Researcher: The target is the chaperone protein DnaJ from asterids, possibly a single domain of it: MGVDYYKILQVDRSAKDDDLKKAYRKLAMKWHPDKNPNNKKEAEAKFKQISEAYDVLSDPQRGRFMISSARKV

The starting binder is an antibody Fv: VH: QVQLVESGGGLVKPGGSLRLSCVSSGFDYDLHIISWVRQAPGGGLEWVANIYLIVGSTYYVDSVKGRFTSSRDNTKNSLFLQLNSLRAEDTGIYYCTRITIRYDNWGQGTLVTVSS VL: DVVLTQSPLSLPVILGQPASISCRSSQSIDETLSFGQLNWFQQRPGQSPRRLIYKASNRDSGVPERFSGSGSGTDFTLEISRVEAEDVGIYYCMQSQISGQTFGQGTKVEIK

Structure prediction before any mutation:
Amino acid sequence: MGVDYYKILQVDRSAKDDDLKKAYRKLAMKWHPDKNPNNKKEAEAKFKQISEAYDVLSDPQRGRFMISSARKV
Amino acid sequence: QVQLVESGGGLVKPGGSLRLSCVSSGFDYDLHIISWVRQAPGGGLEWVANIYLIVGSTYYVDSVKGRFTSSRDNTKNSLFLQLNSLRAEDTGIYYCTRITIRYDNWGQGTLVTVSS
Amino acid sequence: DVVLTQSPLSLPVILGQPASISCRSSQSIDETLSFGQLNWFQQRPGQSPRRLIYKASNRDSGVPERFSGSGSGTDFTLEISRVEAEDVGIYYCMQSQISGQTFGQGTKVEIK
Repeated sequence: MGVDYYKILQVDRSAKDDDLKKAYRKLAMKWHPDKNPNNKKEAEAKFKQISEAYDVLSDPQRGRFMISSARKV
Repeated sequence: QVQLVESGGGLVKPGGSLRLSCVSSGFDYDLHIISWVRQAPGGGLEWVANIYLIVGSTYYVDSVKGRFTSSRDNTKNSLFLQLNSLRAEDTGIYYCTRITIRYDNWGQGTLVTVSS
Repeated sequence: DVVLTQSPLSLPVILGQPASISCRSSQSIDETLSFGQLNWFQQRPGQSPRRLIYKASNRDSGVPERFSGSGSGTDFTLEISRVEAEDVGIYYCMQSQISGQTFGQGTKVEIK
């Protein structure tokens, strides 16, 4: 039911800010639609997931709050 | 704590050029999407550009394609929007923004006036 | 391209009374995604816009409870349960995409 943002970024739950940044850069470069001209629909879907995961996890307060709230559901 | 500050607006004749800047503090803008939004006098908001620095991609509204280009200063947290071949229709206040599901950051805007 | 159509474009209101603004999208909007979501912004006279609502119905931080958003698919509504003097301004709905953003035309709210 809940979204596992750590799985989306392909990082361990113990990942720190630098690990999150590295993972996001790698996945963003791989899946940005402009980097995938022959597979734009899949790339867009992946890029949307990766961008949300990083947005949530990179904000210490918001990421912590959302992770807690997601676990309750 | 997060701030976006636009500058570089001014009065220019049709066909002229201006370079807008967006200086950011409180976040690493290389990892975020920065957008330009403009507003004509007495008018509504219009999206102008999305800049994805992490992958080197930019998107522009059709009316400015080929005339507006984005660049950055590698030594500063500064993003530039070069406005070329300006038209009267480009007149307005230009905001740089960071708007995501979690963030709503707007600068104060910089005024661009294109007039004979 | 997505087109957002607001109504009314001008909304004179009486202090303390409710107000309602409609935003209709030319294409269905999925609020479960980080992109493509429907937002509402307020712009007070002489100020930069600020977001009130994200993902159609979530109030942004610091937004008074009198503001609420609802809707799904193509039809969305912003409601102000009891209009206050500080609510004067222009309200925009907006959708964000990777390749751009779309704003509605704006609704000017003013006190009668």

Where does it sit?

Modeller: On a mostly helical surface. Heavy-chain CDR-H1 and CDR-H2 cover the target from K21 to D34, CDR-H3 meets acidic E52 and D55, and the light-chain loops lie around F47 and K48. All structures and binding effects here are computed, not measured. Numbering runs sequentially along each chain, and residues without a chain label are the target's. Each mutant is compared with the baseline, the best design so far.

Researcher: Heavy-chain D28 grazes K21, and heavy-chain V55 rests on M29 and H32. Should I prioritize heavy-chain D28→G + V55→I?

Modeller: No particular reason; predicted binding is about unchanged. The pose shifts, the glycine has no lasting contact, and the isoleucine lies against A28, M29 and F47. Heavy-chain D30 gains a salt bridge to K21, while heavy-chain L31 loses its packing. Gains and losses may cancel, and the baseline stays.

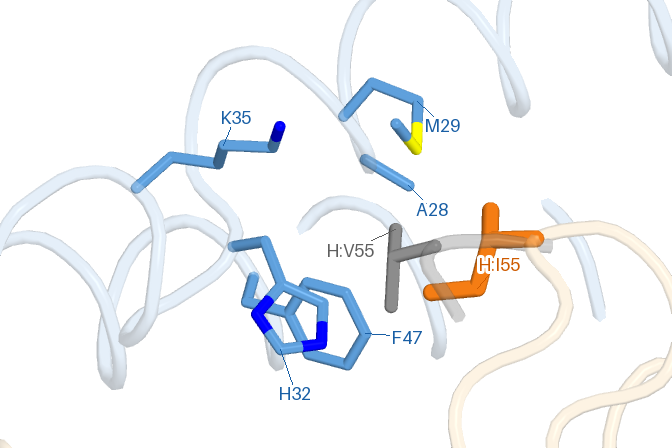
Heavy-chain V55→I near A28, M29, H32 and F47, with the old side chain gray, the new one orange and target residues blue. In every panel, a dashed line is a polar contact in that particular model; only those that persist from model to model count as bonds in the text.

Researcher: Heavy-chain Y103 only brushes D55, S58, D59 and R62, while light-chain F35 packs against F47 and K48. Would heavy-chain Y103→R + light-chain F35→Y compromise the hold?

Modeller: Unlikely; the predicted hold tightens, and both mutations enter the baseline. The arginine forms a salt bridge with D55, hydrogen-bonds to S58 and both residues' backbones, and lies against D59. The new tyrosine keeps the phenylalanine's partners. A long, positive hydrogen-bond donor plausibly suits this acidic patch, though neither mutation is isolated.

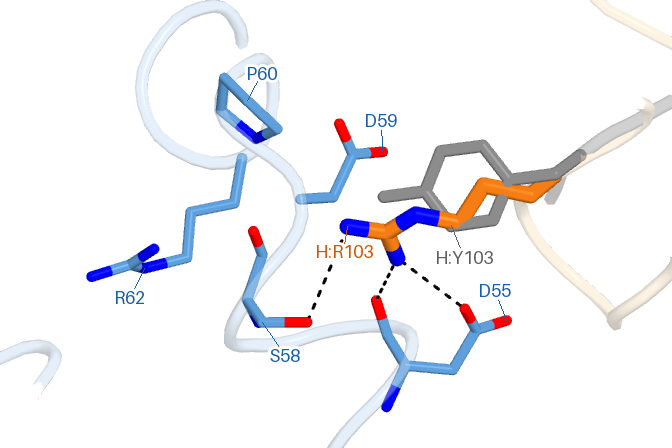
Heavy-chain Y103→R beside D55, S58 and D59.

Researcher: Heavy-chain I101 leans on E52 and makes a backbone hydrogen bond to D55. After heavy-chain I101→N, does the binder attach better?

Modeller: No, it is predicted to attach less well, so the isoleucine stays. Asparagine finds no stable partner. Heavy-chain R102 also loses its backbone bond to D55, and light-chain K55 its salt bridge to E52. Isoleucine branches at its beta carbon, which may help hold the loop in shape.

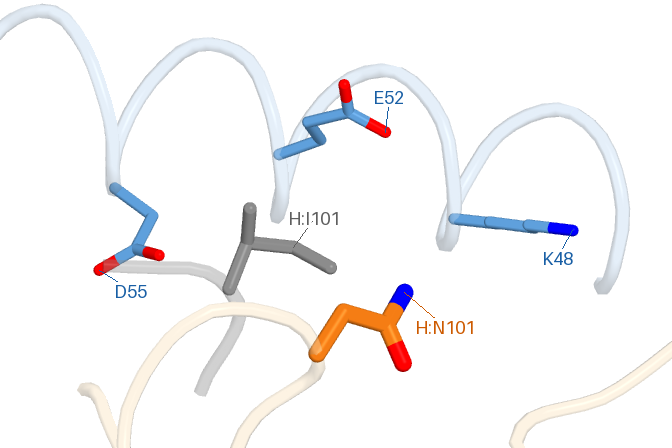
Heavy-chain I101→N near K48, E52 and D55.

Researcher: Heavy-chain Y52 packs against H32 and F47, and heavy-chain T100 hydrogen-bonds to D55. Is heavy-chain Y52→A + T100→A an upgrade or a downgrade?

Modeller: A predicted downgrade, and it is dropped. The alanines hardly reach H32 and D55, and light-chain Y35 comes off F47. Removing an aromatic ring and a hydroxyl probably costs both packing and hydrogen bonding, in shares we can't separate.

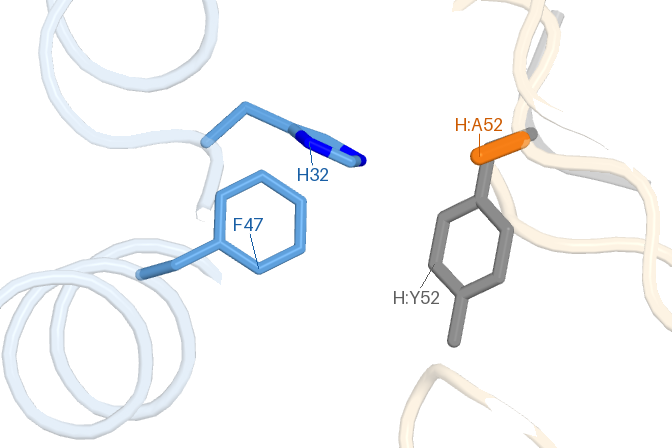
Heavy-chain Y52→A beside H32 and F47.

Researcher: Heavy-chain I54 touches R25, and heavy-chain R103 engages D55, S58 and D59. What would you expect from heavy-chain I54→V + R103→Y?

Modeller: Expect weaker binding, so the baseline holds. Valine still touches R25. Tyrosine rests on D55 and hydrogen-bonds to S58, but the arginine's salt bridge and bonds to the target backbone are gone. That fits a preference for positive charge here, although the valine may contribute.

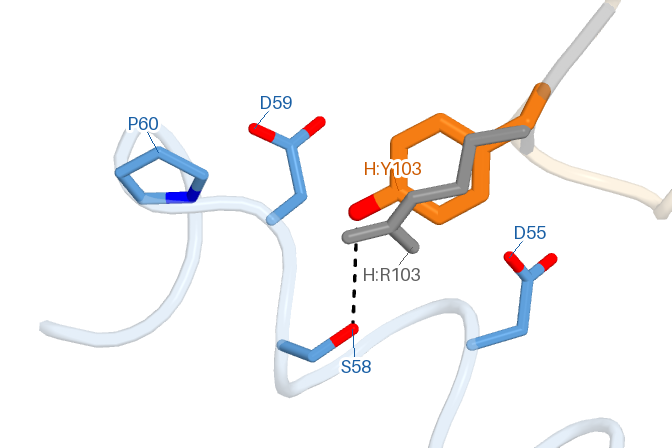
Heavy-chain R103→Y beside D55, S58 and D59.

Researcher: Heavy-chain S57 hydrogen-bonds to D34. Should I prioritize heavy-chain S57→L?

Modeller: No, deprioritize it; predicted binding falls. Leucine settles against P33, the pose moves, and heavy-chain Y59 loses its own bond to D34. A hydrocarbon side chain cannot donate a hydrogen bond to a carboxylate, which likely explains why the small serine does better.

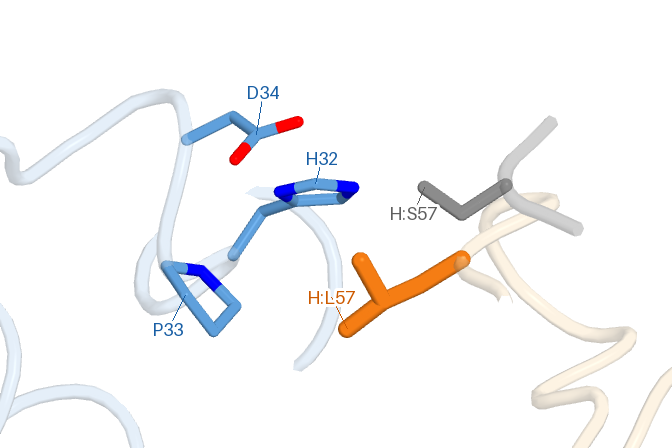
Heavy-chain S57→L near H32, P33 and D34.

Researcher: Heavy-chain R102 contacts D55 and V56, with a backbone bond to D55 and a salt bridge to D59. Light-chain L33 grazes K48, and light-chain Q97 has no regular partner. Would heavy-chain R102→D + light-chain L33→S + light-chain Q97→Y compromise the hold?

Modeller: Yes, the model has it loosening, so none is kept. In a shifted pose, the aspartate pairs with R62, the serine makes no lasting contact, and the tyrosine just reaches E44. Heavy-chain S57 and T100 lose their hydrogen bonds. An acid may be unwelcome near D55 and D59, but any of the three could be responsible.

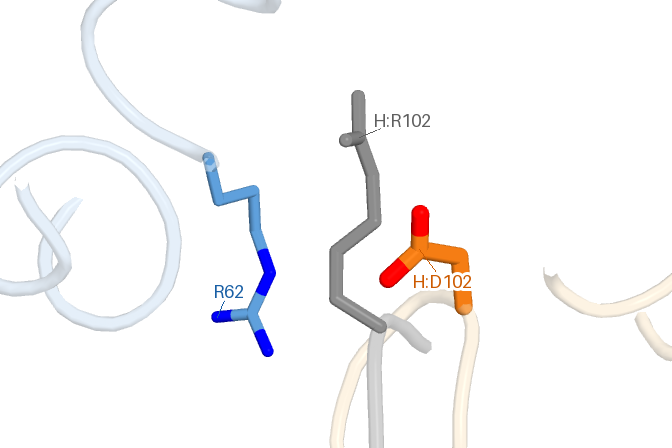
Heavy-chain R102→D with R62, the old binder laid onto the new pose.

Researcher: Heavy-chain I101 still has its E52 packing and backbone bond to D55. After heavy-chain I101→T, does the binder attach better?

Modeller: Yes, it is predicted to attach better, and this becomes the baseline. Threonine keeps the backbone bond and adds a hydrogen bond to E52, while light-chain L33 settles onto K48. Since asparagine lost ground here, polarity alone seems insufficient. Threonine probably works by combining isoleucine's beta branch with a hydroxyl.

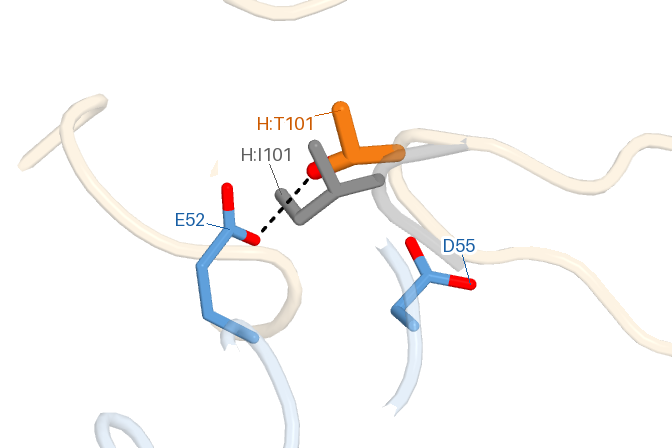
Heavy-chain I101→T beside E52 and D55.

Researcher: Heavy-chain D30 forms a salt bridge with R25, heavy-chain R102 forms one with D59, and light-chain Q97 skims K48. Is heavy-chain D30→E + heavy-chain R102→F + light-chain Q97→H an upgrade or a downgrade?

Modeller: A downgrade in the predictions, so it is set aside. Glutamate and histidine make no persistent contacts. Phenylalanine spreads over E52, D55, V56 and R62 and keeps the backbone bond to D55, but heavy-chain T101 loses its equivalent. The new packing apparently fails to offset the lost polar contacts, though no single cause is established.

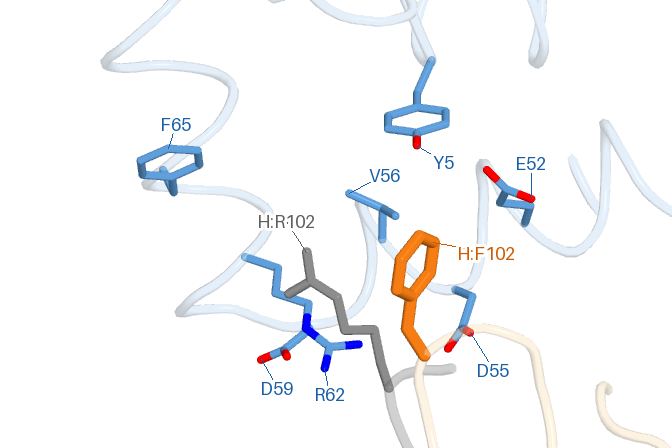
Heavy-chain R102→F among E52, D55, V56, D59 and R62.

Researcher: Heavy-chain R102 bonds to D55 through its backbone, and heavy-chain R103 hydrogen-bonds to S58. What would you expect from heavy-chain R102→P + R103→N?

Modeller: Expect much weaker binding; the baseline stands. The pose changes, with proline against D55, V56, D59 and F65, and asparagine scarcely reaching D55 and D59. The backbone bonds from heavy-chain positions 101 and 102 to D55 both vanish. Proline has no backbone NH to donate and asparagine lacks arginine's reach and charge, so both may hurt.

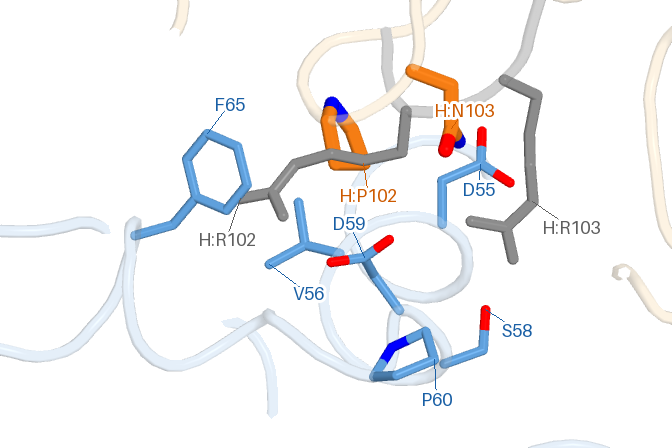
Heavy-chain R102→P + R103→N near D55, V56, S58, D59 and F65.

Researcher: Light-chain Q97 makes only glancing contact with K48. Should I prioritize light-chain Q97→H alone?

Modeller: No, deprioritize it; predicted binding falls sharply. Histidine has no regular target contact, light-chain L33 leaves K48, and heavy-chain R103 loses its bonds to S58. The local contacts don't explain so large a drop, and the triple mutant containing this histidine falls less. The glutamine may support loop shape indirectly.

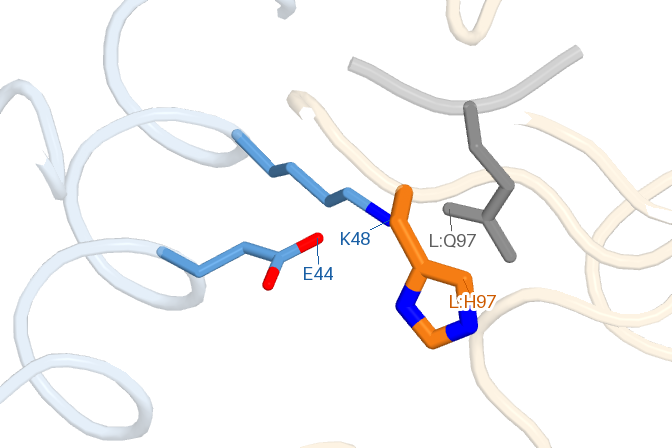
Light-chain Q97→H near E44 and K48.

Researcher: Next to that glutamine, light-chain I98 packs against P33, F47 and K48. Would light-chain Q97→K + I98→L compromise the hold?

Modeller: Yes, severely, according to the model, so neither is kept. Lysine finds no partner, leucine retains P33 and F47 but loses K48, and heavy-chain R103 again lets go of S58. Replacing the glutamine may be the shared problem, but the leucine's effect is not separated.

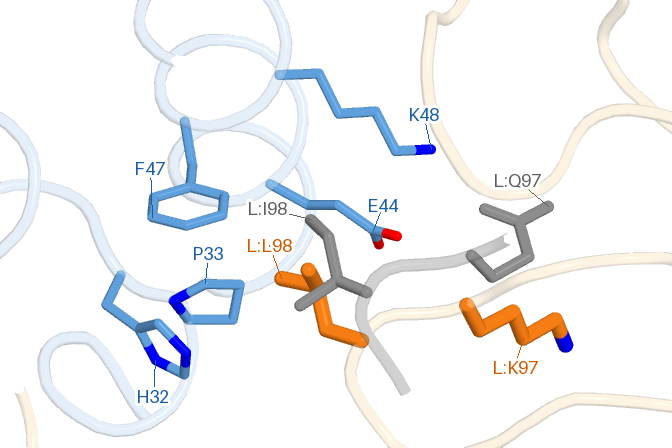
Light-chain Q97→K + I98→L near P33, E44, F47 and K48.

Researcher: Heavy-chain I54 touches R25, light-chain L33 lies along K48, Q49 and E52, and light-chain G36 has no consistent contact. After heavy-chain I54→V + light-chain L33→T + light-chain G36→L, does the binder attach better?

Modeller: No, the predicted attachment is far poorer, and all three are dropped. Valine touches R25 and A28, threonine has only a backbone bond to K48, and the new leucine stays off the target. Heavy-chain R103 also loses its S58 bonds. Reduced packing along the helix could be responsible, as could strain from replacing a flexible glycine.

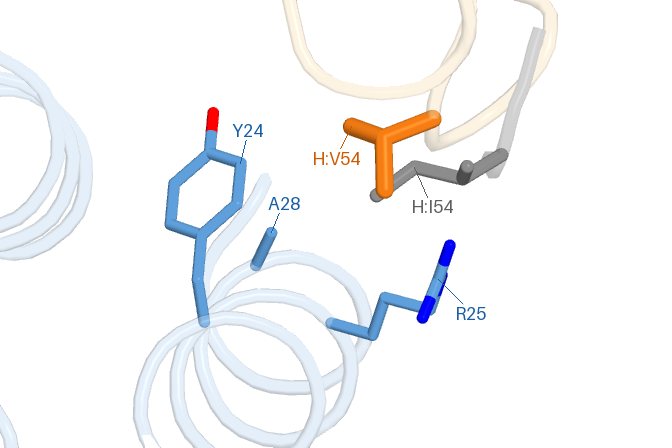
Heavy-chain I54→V near Y24, R25 and A28.

Researcher: Heavy-chain D30 pairs with R25, heavy-chain T101 bonds to E52 and D55, and heavy-chain R102 pairs with D59. Is heavy-chain D30→V + T101→Y + R102→F an upgrade or a downgrade?

Modeller: A large predicted downgrade, leaving the baseline as it is. Valine loses R25, and tyrosine rests on E52 without either of threonine's hydrogen bonds. Phenylalanine touches V56 and R62 and keeps its backbone bond to D55. Two neighbouring rings may crowd the loop, on top of the lost polar contacts.

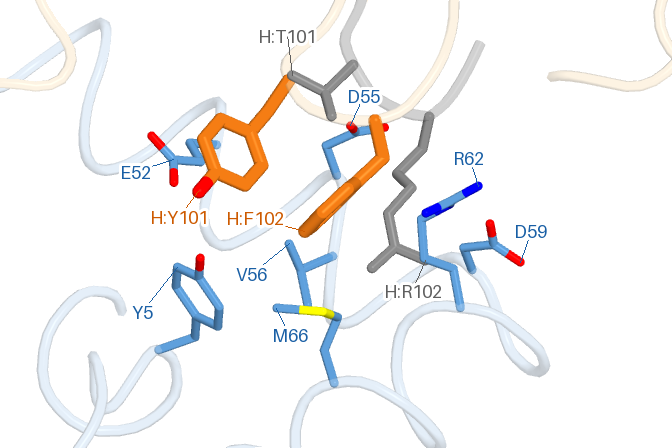
Heavy-chain T101→Y + R102→F near E52, D55, V56 and R62.

Researcher: Heavy-chain S57 has its bond to D34, and light-chain L33 spans K48, Q49 and E52. What would you expect from heavy-chain S57→D + light-chain L33→Q?

Modeller: Expect far weaker binding, so neither goes forward. The aspartate hydrogen-bonds to H32 but sits close to the like charge of D34, and the glutamine contacts only K48. Repulsion and thinner packing are both plausible costs.

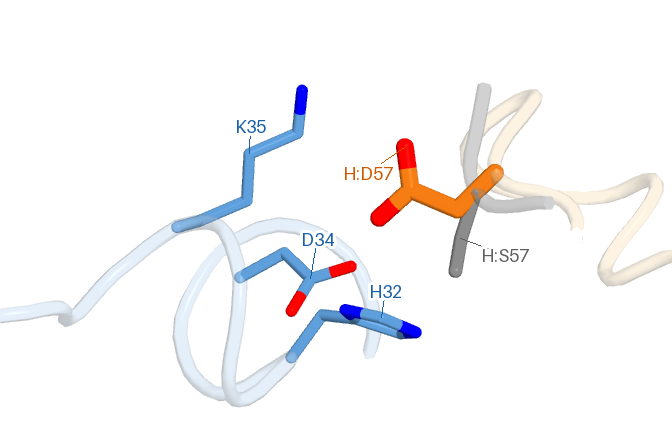
Heavy-chain S57→D beside H32, D34 and K35.

Researcher: Heavy-chain Y59 hydrogen-bonds to D34, and light-chain T32 hardly touches E52. Should I prioritize heavy-chain Y59→R + light-chain T32→K?

Modeller: No, deprioritize it; computed binding falls. The arginine makes a salt bridge with D34, while the lysine remains marginal to E52. These contacts don't account for the decline, and they show that adding a charge pair doesn't guarantee a better prediction.

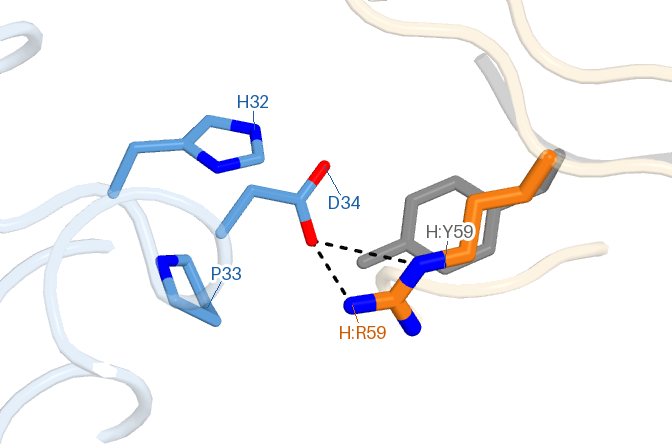
Heavy-chain Y59→R near H32, P33 and D34.

Researcher: Heavy-chain Y59 bonds to D34, heavy-chain R102 contacts D55, V56 and D59, and light-chain L33 lies on K48, Q49 and E52. Would heavy-chain Y59→N + heavy-chain R102→A + light-chain L33→Y compromise the hold?

Modeller: Unlikely; the predicted hold tightens, and all three join the baseline. Asparagine gives up the D34 bond. Alanine loses the D59 salt bridge but keeps the backbone bond to D55 and fits against D55, D59 and F65. Tyrosine retains all of leucine's partners and adds a hydrogen bond to Q49. Heavy-chain T100 and T101 also gain packing. A snugger CDR-H3 and the added ring may both help, but the credit can't be divided.

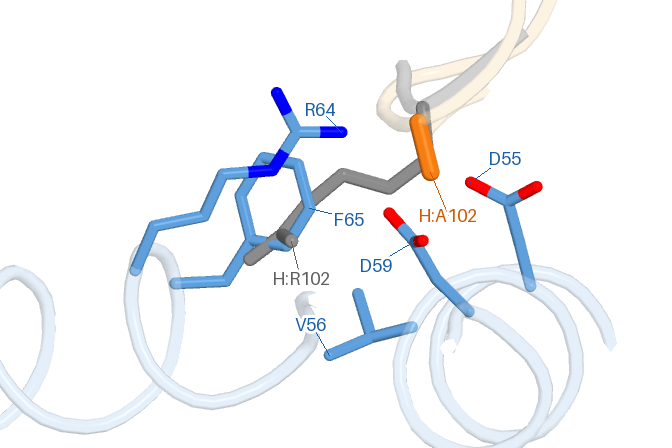
Heavy-chain R102→A near D55, V56, D59 and F65.

Researcher: Which design is best overall?

Modeller: That last mutant, predicted to bind far better than the start and with a confidently modelled interface. It carries heavy-chain Y59→N + I101→T + R102→A + Y103→R and light-chain L33→Y + F35→Y.

Its sequence is: VH: QVQLVESGGGLVKPGGSLRLSCVSSGFDYDLHIISWVRQAPGGGLEWVANIYLIVGSTNYVDSVKGRFTSSRDNTKNSLFLQLNSLRAEDTGIYYCTRITTARDNWGQGTLVTVSS VL: DVVLTQSPLSLPVILGQPASISCRSSQSIDETYSYGQLNWFQQRPGQSPRRLIYKASNRDSGVPERFSGSGSGTDFTLEISRVEAEDVGIYYCMQSQISGQTFGQGTKVEIK

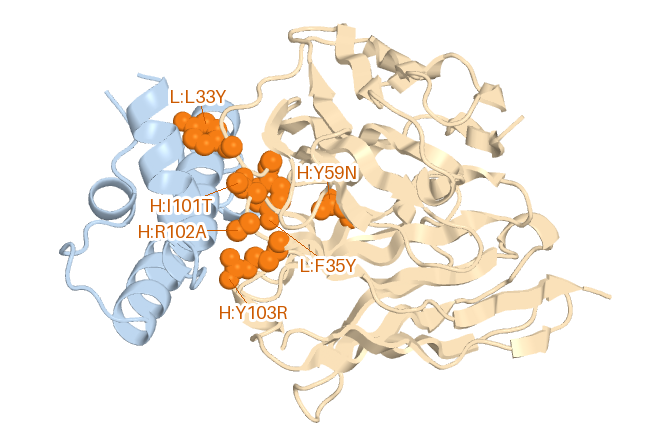
The final complex, with the target pale blue, the binder pale orange and side chains that differ from the start as orange spheres.

Researcher: What does this target want from a binder?

Modeller: The predictions favor hydrogen-bond donors from CDR-H3 facing the acidic stretch of E52, D55 and D59. That means threonine at heavy-chain 100 and 101, arginine at heavy-chain 103, and a free backbone NH at heavy-chain 102, where alanine suffices.

Around this, they favor hydrophobic packing by heavy-chain L31, Y52, I54 and V55 over the surface from K21 to H32, and a small hydroxyl at heavy-chain 57 for D34. Light-chain Y33, Y35 and I98 supply large side chains around K48. Light-chain Q97 is worth keeping despite its scant contact.

They disfavor leucine or aspartate at heavy-chain 57, asparagine at heavy-chain 101 and histidine at light-chain 97. On evidence from combined mutations only, they also argue against proline, an acid or bulky rings at heavy-chain 101 or 102 where these were tried, replacing heavy-chain R103, and serine, threonine or glutamine at light-chain 33.